Interviewer: What surface of the target does the binder cover?

Designer: A patch of helices, a strand and a loop on a response regulator receiver domain-containing protein from Leeuwenhoekiella. Every structure and outcome here is computed, with effects drawn from comparing modelled interfaces rather than from measurement.

Interviewer: The target sequence is: MQGEVLIVDDDKTICLIHKYLLKTVHNIEPRFYTCAGDALKCIADSPNSSKYIIYLDINMPVLNGWDFLERLYQFKNKDRFSVILVTSSIDAVDKSKAKDYDLVQGYIEKPLNKPKISTLDQMIGNFS

The starting nanobody, numbered sequentially along its chain, is: EVQLVESGGGLVQAGGSLRLSCVASGITFSIDTLAWYRQPPGNERDWVATIRRYSTEYADSVKGRFTVSRDNAKNTLYLQMNSLEPEDTATYYCWDPFEFIWGQGTLVTVSS

Predicted structure:
Amino acid sequence: MQGEVLIVDDDKTICLIHKYLLKTVHNIEPRFYTCAGDALKCIADSPNSSKYIIYLDINMPVLNGWDFLERLYQFKNKDRFSVILVTSSIDAVDKSKAKDYDLVQGYIEKPLNKPKISTLDQMIGNFS
Amino acid sequence: EVQLVESGGGLVQAGGSLRLSCVASGITFSIDTLAWYRQPPGNERDWVATIRRYSTEYADSVKGRFTVSRDNAKNTLYLQMNSLEPEDTATYYCWDPFEFIWGQGTLVTVSS
Repeated sequence: MQGEVLIVDDDKTICLIHKYLLKTVHNIEPRFYTCAGDALKCIADSPNSSKYIIYLDINMPVLNGWDFLERLYQFKNKDRFSVILVTSSIDAVDKSKAKDYDLVQGYIEKPLNKPKISTLDQMIGNFS
Repeated sequence: EVQLVESGGGLVQAGGSLRLSCVASGITFSIDTLAWYRQPPGNERDWVATIRRYSTEYADSVKGRFTVSRDNAKNTLYLQMNSLEPEDTATYYCWDPFEFIWGQGTLVTVSS
């Protein structure tokens, strides 16, 4: 089973744009969730052995990106999660905080583009 | 602002060794993860190795020959390259996935 590519961002337009870009780089059809809770439920309800690459927005209502990350650490075999934060924040504090999470592989300022995705994809050693 | 500077490249014969350095400056919060990439002449950049806070990872083509390490006191990343082959000829870059910045590169030429 190859991996899953998830987009978690409360802005549906951003989700659609990023889904299109990620489809051109990954060999997996990306899925998106505009609600962090729905993404967590999907992960919980589909416990297969595939790896997840999660493109995660920080600033979301109800459950923000940091809350989402904390919830990921509660799953078994959390090593299967690779998170890329995708956000409008350029705050050094947010970048430093991101490094406290071993699951976070990178921090990308919106918008995504192919070079940013491709460079990280190589490093993650992912789902090709 | 954040800056990465590679050094240590040069000409070496096949079977030889080199150690590359990448010095990070201007970083106050985010030096835990850095990666090495290389660009062979006329080709795209390829991932080589990553160091994280608690782990290291290597591309299959360099496993067993290259070792990445870090000196946090000096904000310096190292790439020890042993048993070099002509295929290792490339410009080597370090890269910060959190600042999304590259160094200027250092050229390694491996002659047969």

Does F29L+T50G+F98L favour binding or disfavour it?

Designer: It strongly disfavours predicted binding. Originally, the binder's F29 in CDR1 rests on target S96, T50 in CDR2 on M123, and F98 in CDR3 against A98, K99 and V104 through Y107. Smaller side chains may leave gaps, but the variant has no reliable pose to examine.

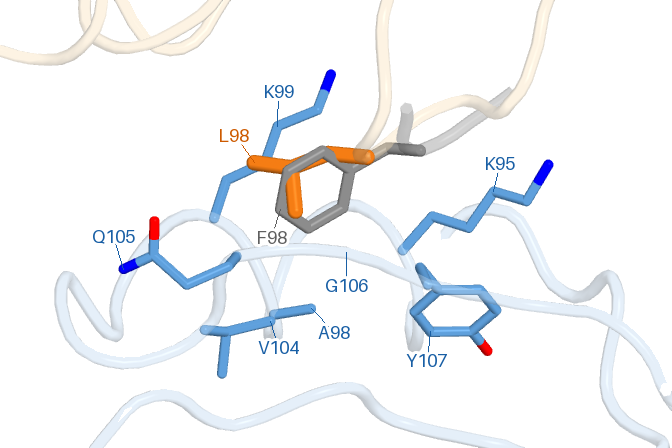
F98L near target A98, K99 and V104 through Y107, with the old side chain gray, the new orange and target residues blue. The close-ups each come from a single predicted structure, whose polar contacts are dashed; a bond that most other predictions lack is treated as absent in the text.

Interviewer: How would D32W+T33Q+P97L change engagement?

Designer: Predicted engagement weakens greatly, leaving placement uncertain. In the binder's CDR1, D32 originally meets target K99, while T33 has no lasting contact. CDR3's P97 touches target M123 and hydrogen-bonds to Y107, backbone to backbone. Proline's rigidity may support that pairing, though no swap is isolated.

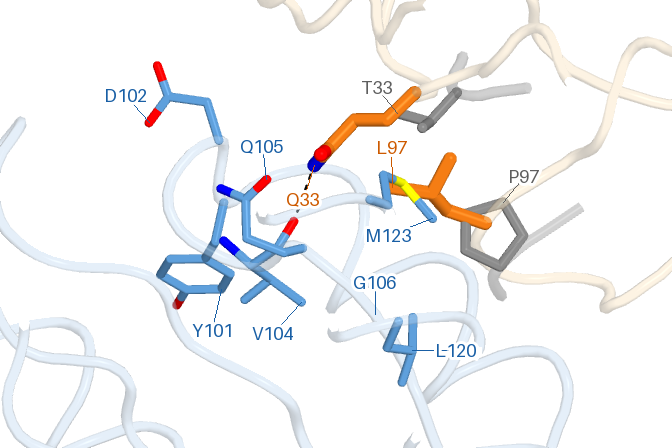
P97L and T33Q near target Q105, G106, L120 and M123.

Interviewer: Could S30Q boost binding?

Designer: No, predicted binding stays about level. This CDR1 serine has no consistent partner, and the longer glutamine only grazes target K99.

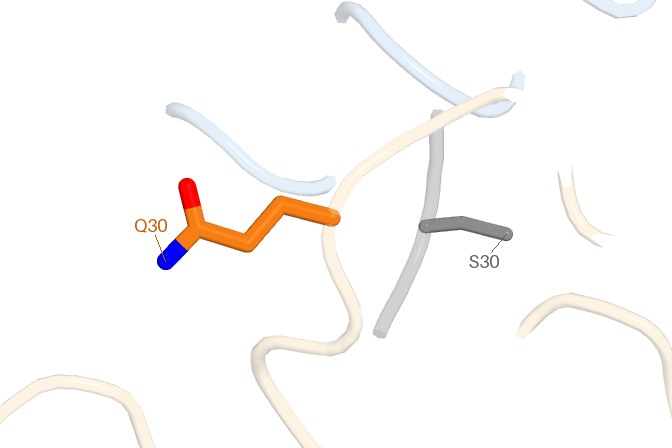
S30Q, with the old binder laid onto the new pose and no target residue close enough to draw.

Interviewer: Would P97F+F98Y tighten or loosen the grip?

Designer: Loosen it sharply, in the prediction. No dependable pose emerges. Both swaps add bulk where CDR3 meets the target's strand around Y107, so crowding is plausible.

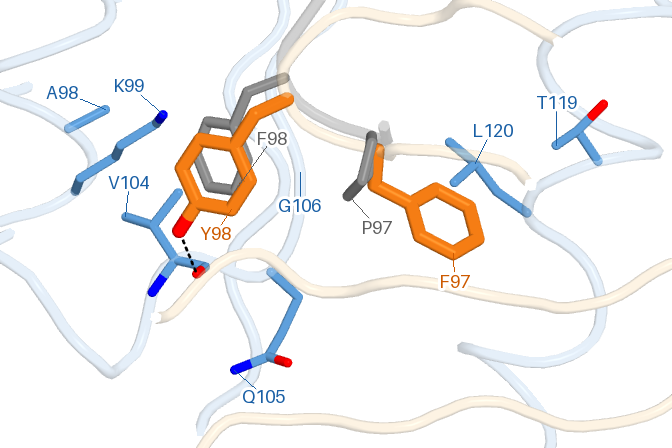
P97F and F98Y near target K99, V104, G106 and L120.

Interviewer: Does F29L+S30L+P97T favour binding?

Designer: It heavily disfavours modelled binding, and the binder finds no settled position. Every variant replacing P97 fares badly, which suggests the proline matters, but each carries other swaps too.

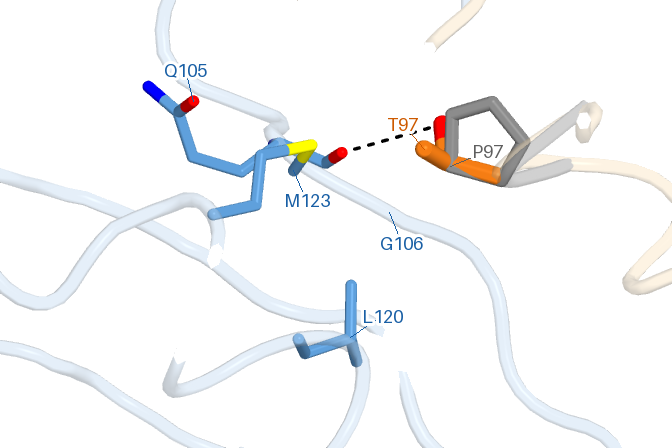
P97T near target Q105, G106, L120 and M123.

Interviewer: What would S30N+F98Y+F100L do to engagement?

Designer: Weaken it greatly, as predicted. The binder's F100 in CDR3 originally lies against target I108, K116 and L120. Altering both CDR3 rings may disturb the fit, but the new pose is too uncertain to tell. The starting design remains the best so far.

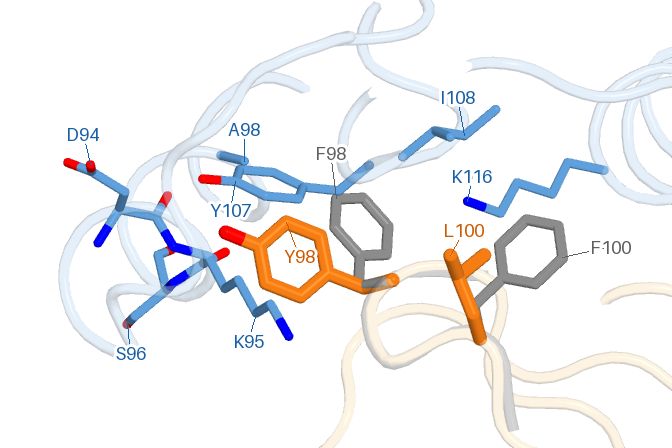
F98Y and F100L, laid onto the earlier pose, near target A98, Y107, I108 and K116.

Interviewer: Could S30N+Y54R+E57K boost binding?

Designer: Yes, predicted binding improves, making this the best design so far. N30 has no regular contact. In CDR2, position 54 loses a faint touch on target D102, and position 57 shifts from grazing M123 to grazing I124.

Meanwhile, the binder's R52 trades its hydrogen bond to target Q105 for bonds to the Y101 and D102 backbone. Added positive charge may help CDR2 settle beside this acidic loop, though no single swap can take credit.

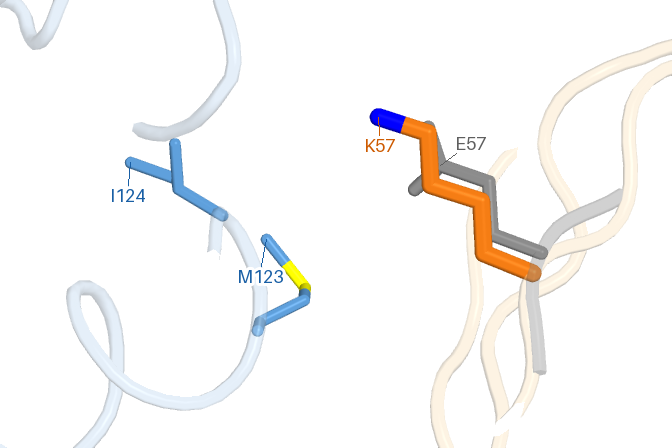
E57K beside target M123 and I124.

Interviewer: Would adding A35G tighten or loosen the grip?

Designer: Loosen it, according to the prediction. Either residue at this CDR1 position only brushes target M123. Yet framework R45 loses its backbone hydrogen bond to target Q122, and F100 loses contact with L120. Alanine's methyl group may brace the binding face.

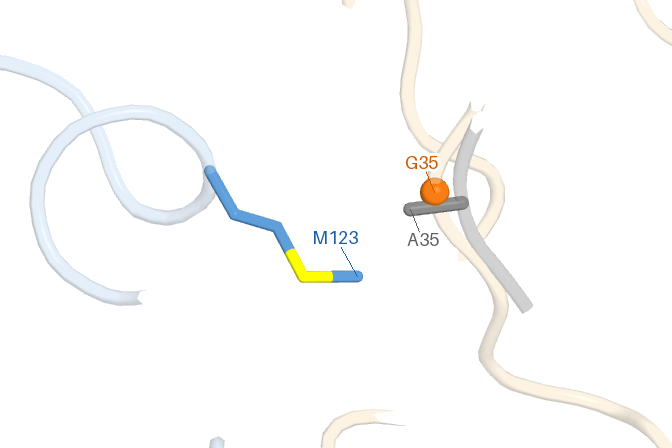
A35G beside target M123.

Interviewer: Does F29Y+F100Q favour binding or disfavour it?

Designer: It favours predicted binding, and both swaps carry forward. Position 29 gives up what is by now a faint touch on target K99. Position 100 exchanges packing against I108, K116 and L120 for a hydrogen bond to the target's Y107 backbone. An amide suits an exposed strand edge, but either swap could drive the gain.

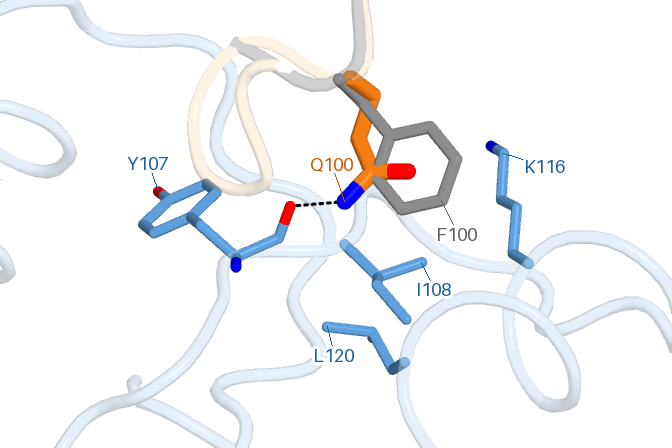
F100Q near target Y107, I108, K116 and L120.

Interviewer: How would Q100G change engagement?

Designer: Predicted engagement is essentially unchanged, so Q100 stays. Glycine loses the bond to target Y107 and makes no lasting contact, suggesting that bond is dispensable.

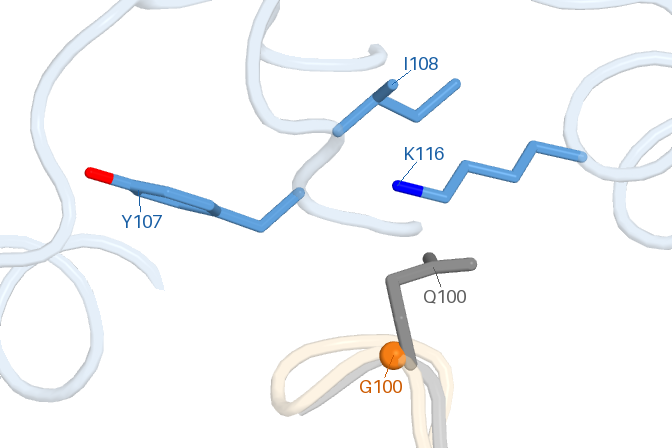
Q100G near target Y107, I108 and K116.

Interviewer: Could R53K+Q100G boost binding?

Designer: No, modelled binding stays roughly level. CDR2's R53 hydrogen-bonds to the target's K99 and D100 backbone, whereas lysine just skims D100. Glycine again loses the Y107 bond. The binder's R54 gains a salt bridge to target D102, which may compensate.

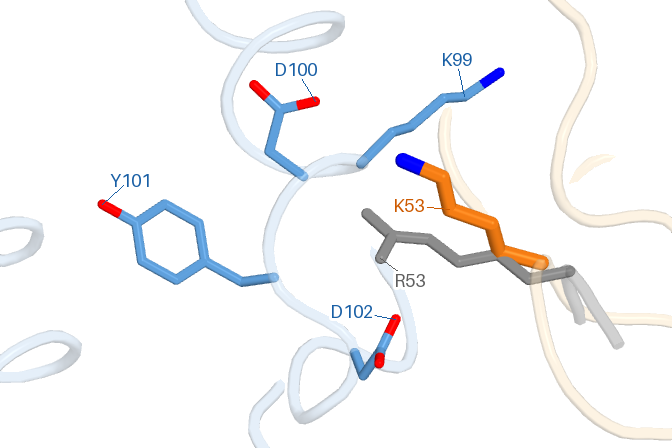
R53K beside the target stretch from K99 to D102.

Interviewer: Would F98Y alone tighten or loosen the grip?

Designer: The predicted grip loosens. Tyrosine still lies against target K99, G106 and Y107 and hydrogen-bonds to the V104 backbone, but loses packing with A98, V104 and Q105. Accommodating the hydroxyl seems to cost more than the new bond repays.

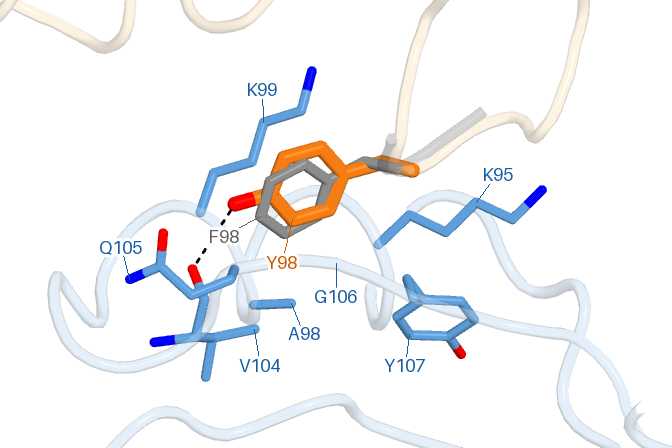
F98Y near target A98, K99 and V104 through Y107.

Interviewer: Does R53K+S55G+Q100G favour binding?

Designer: It disfavours predicted binding. K53 merely brushes target D102 and G100 loses the Y107 bond, although R54 again forms a salt bridge with D102. CDR2's position 55 has no stable contact either way. Since the other two swaps together are neutral, S55G looks costly in this combination, perhaps by making the loop too flexible.

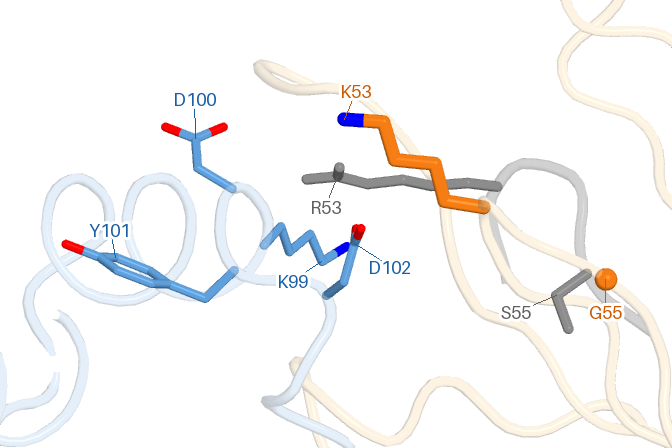
R53K and S55G near target K99 through D102.

Interviewer: How would R53K alone change engagement?

Designer: It leaves predicted engagement about the same, and R53 stays. Lysine trades the backbone hydrogen bonds for glancing contacts with target K99, D100 and D102. Keeping a positive charge near those aspartates may be enough.

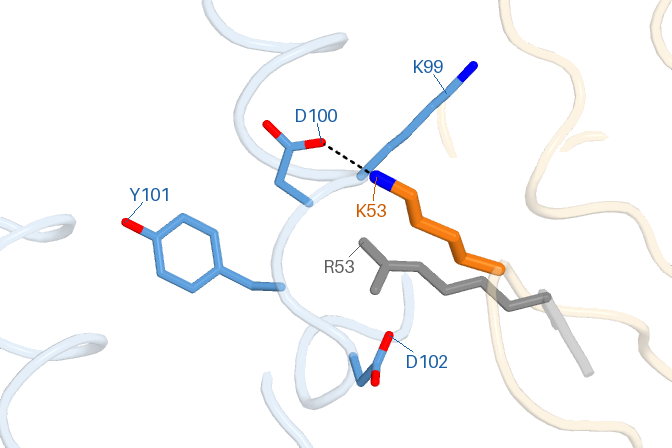
R53K near target K99, D100 and D102.

Interviewer: Could T28G boost binding?

Designer: Yes, predicted binding rises, giving a new best design so far. Neither residue at this CDR1 position holds any contact with the target, so contacts don't explain the gain. Glycine might let the loop adopt a more suitable shape.

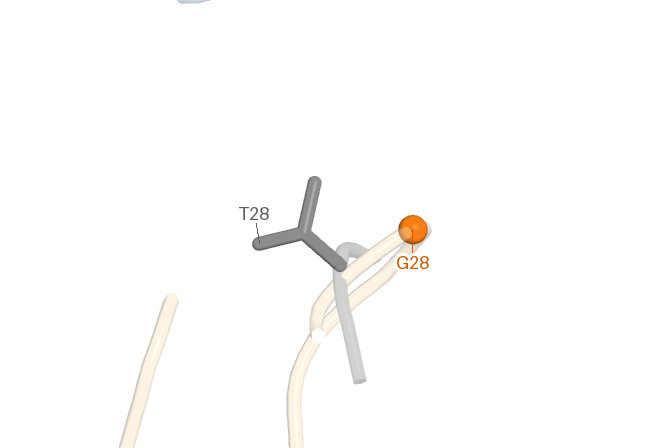
T28G, with no target residue close enough to draw.

Interviewer: Would R52Y tighten or loosen the grip?

Designer: Loosen it, the prediction says. This CDR2 arginine hydrogen-bonds to the target backbone at Y101, D102 and V104. Tyrosine instead leans on and bonds to Q105, and the binder's K57 loses a bond it now makes to the target's M123 backbone. Arginine's branched, charged tip can reach several carbonyls, which a single hydroxyl probably cannot match.

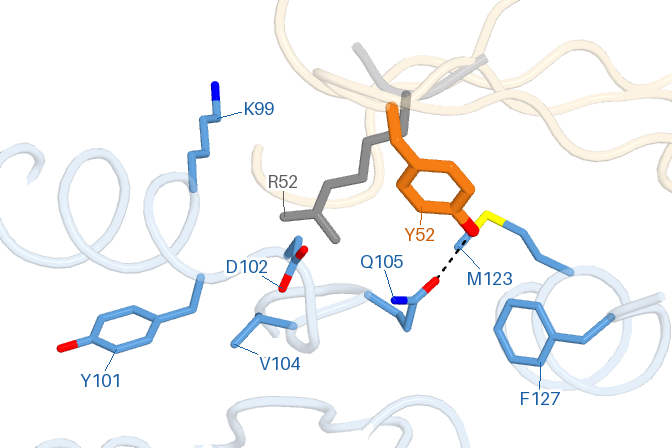
R52Y near target Y101, D102, V104 and Q105.

Interviewer: Which design is best overall?

Designer: The one carrying T28G+F29Y+S30N+Y54R+E57K+F100Q. Its predicted binding is far better than the start's, with moderate confidence in the interface.

Its sequence is: EVQLVESGGGLVQAGGSLRLSCVASGIGYNIDTLAWYRQPPGNERDWVATIRRRSTKYADSVKGRFTVSRDNAKNTLYLQMNSLEPEDTATYYCWDPFEQIWGQGTLVTVSS

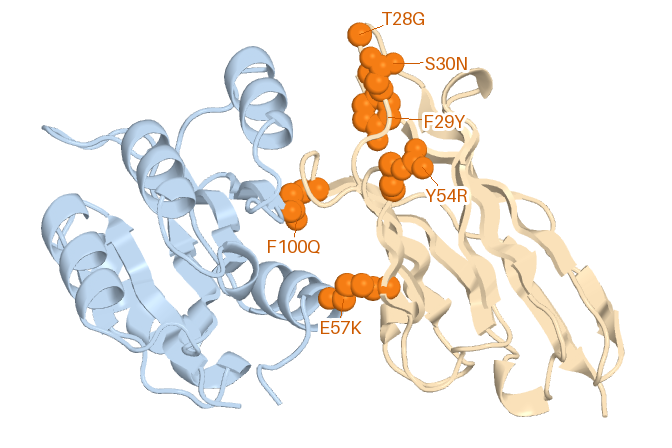
The whole final complex, target pale blue and binder pale orange, with side chains that differ from the start as orange spheres.

Interviewer: What does this target want from a binder?

Designer: The predictions favour phenylalanine at binder position 98, against the target's A98, K99 and V104 through Y107, probably with proline at 97 pairing with the strand. They favour arginine at 52 for the target loop's backbone and a positive CDR2, with arginine or lysine at 53. Position 100 accepts glutamine or glycine, and 28 prefers glycine to threonine.

The binder's aromatic Y37, W47, W95 and W102 cover the target helix from T119 to M123, while E99 pairs with target K95, though none is tested by a swap. The predictions argue against tyrosine at 52 or 98 and glycine at 35, and less firmly against glycine at 55 or replacing P97.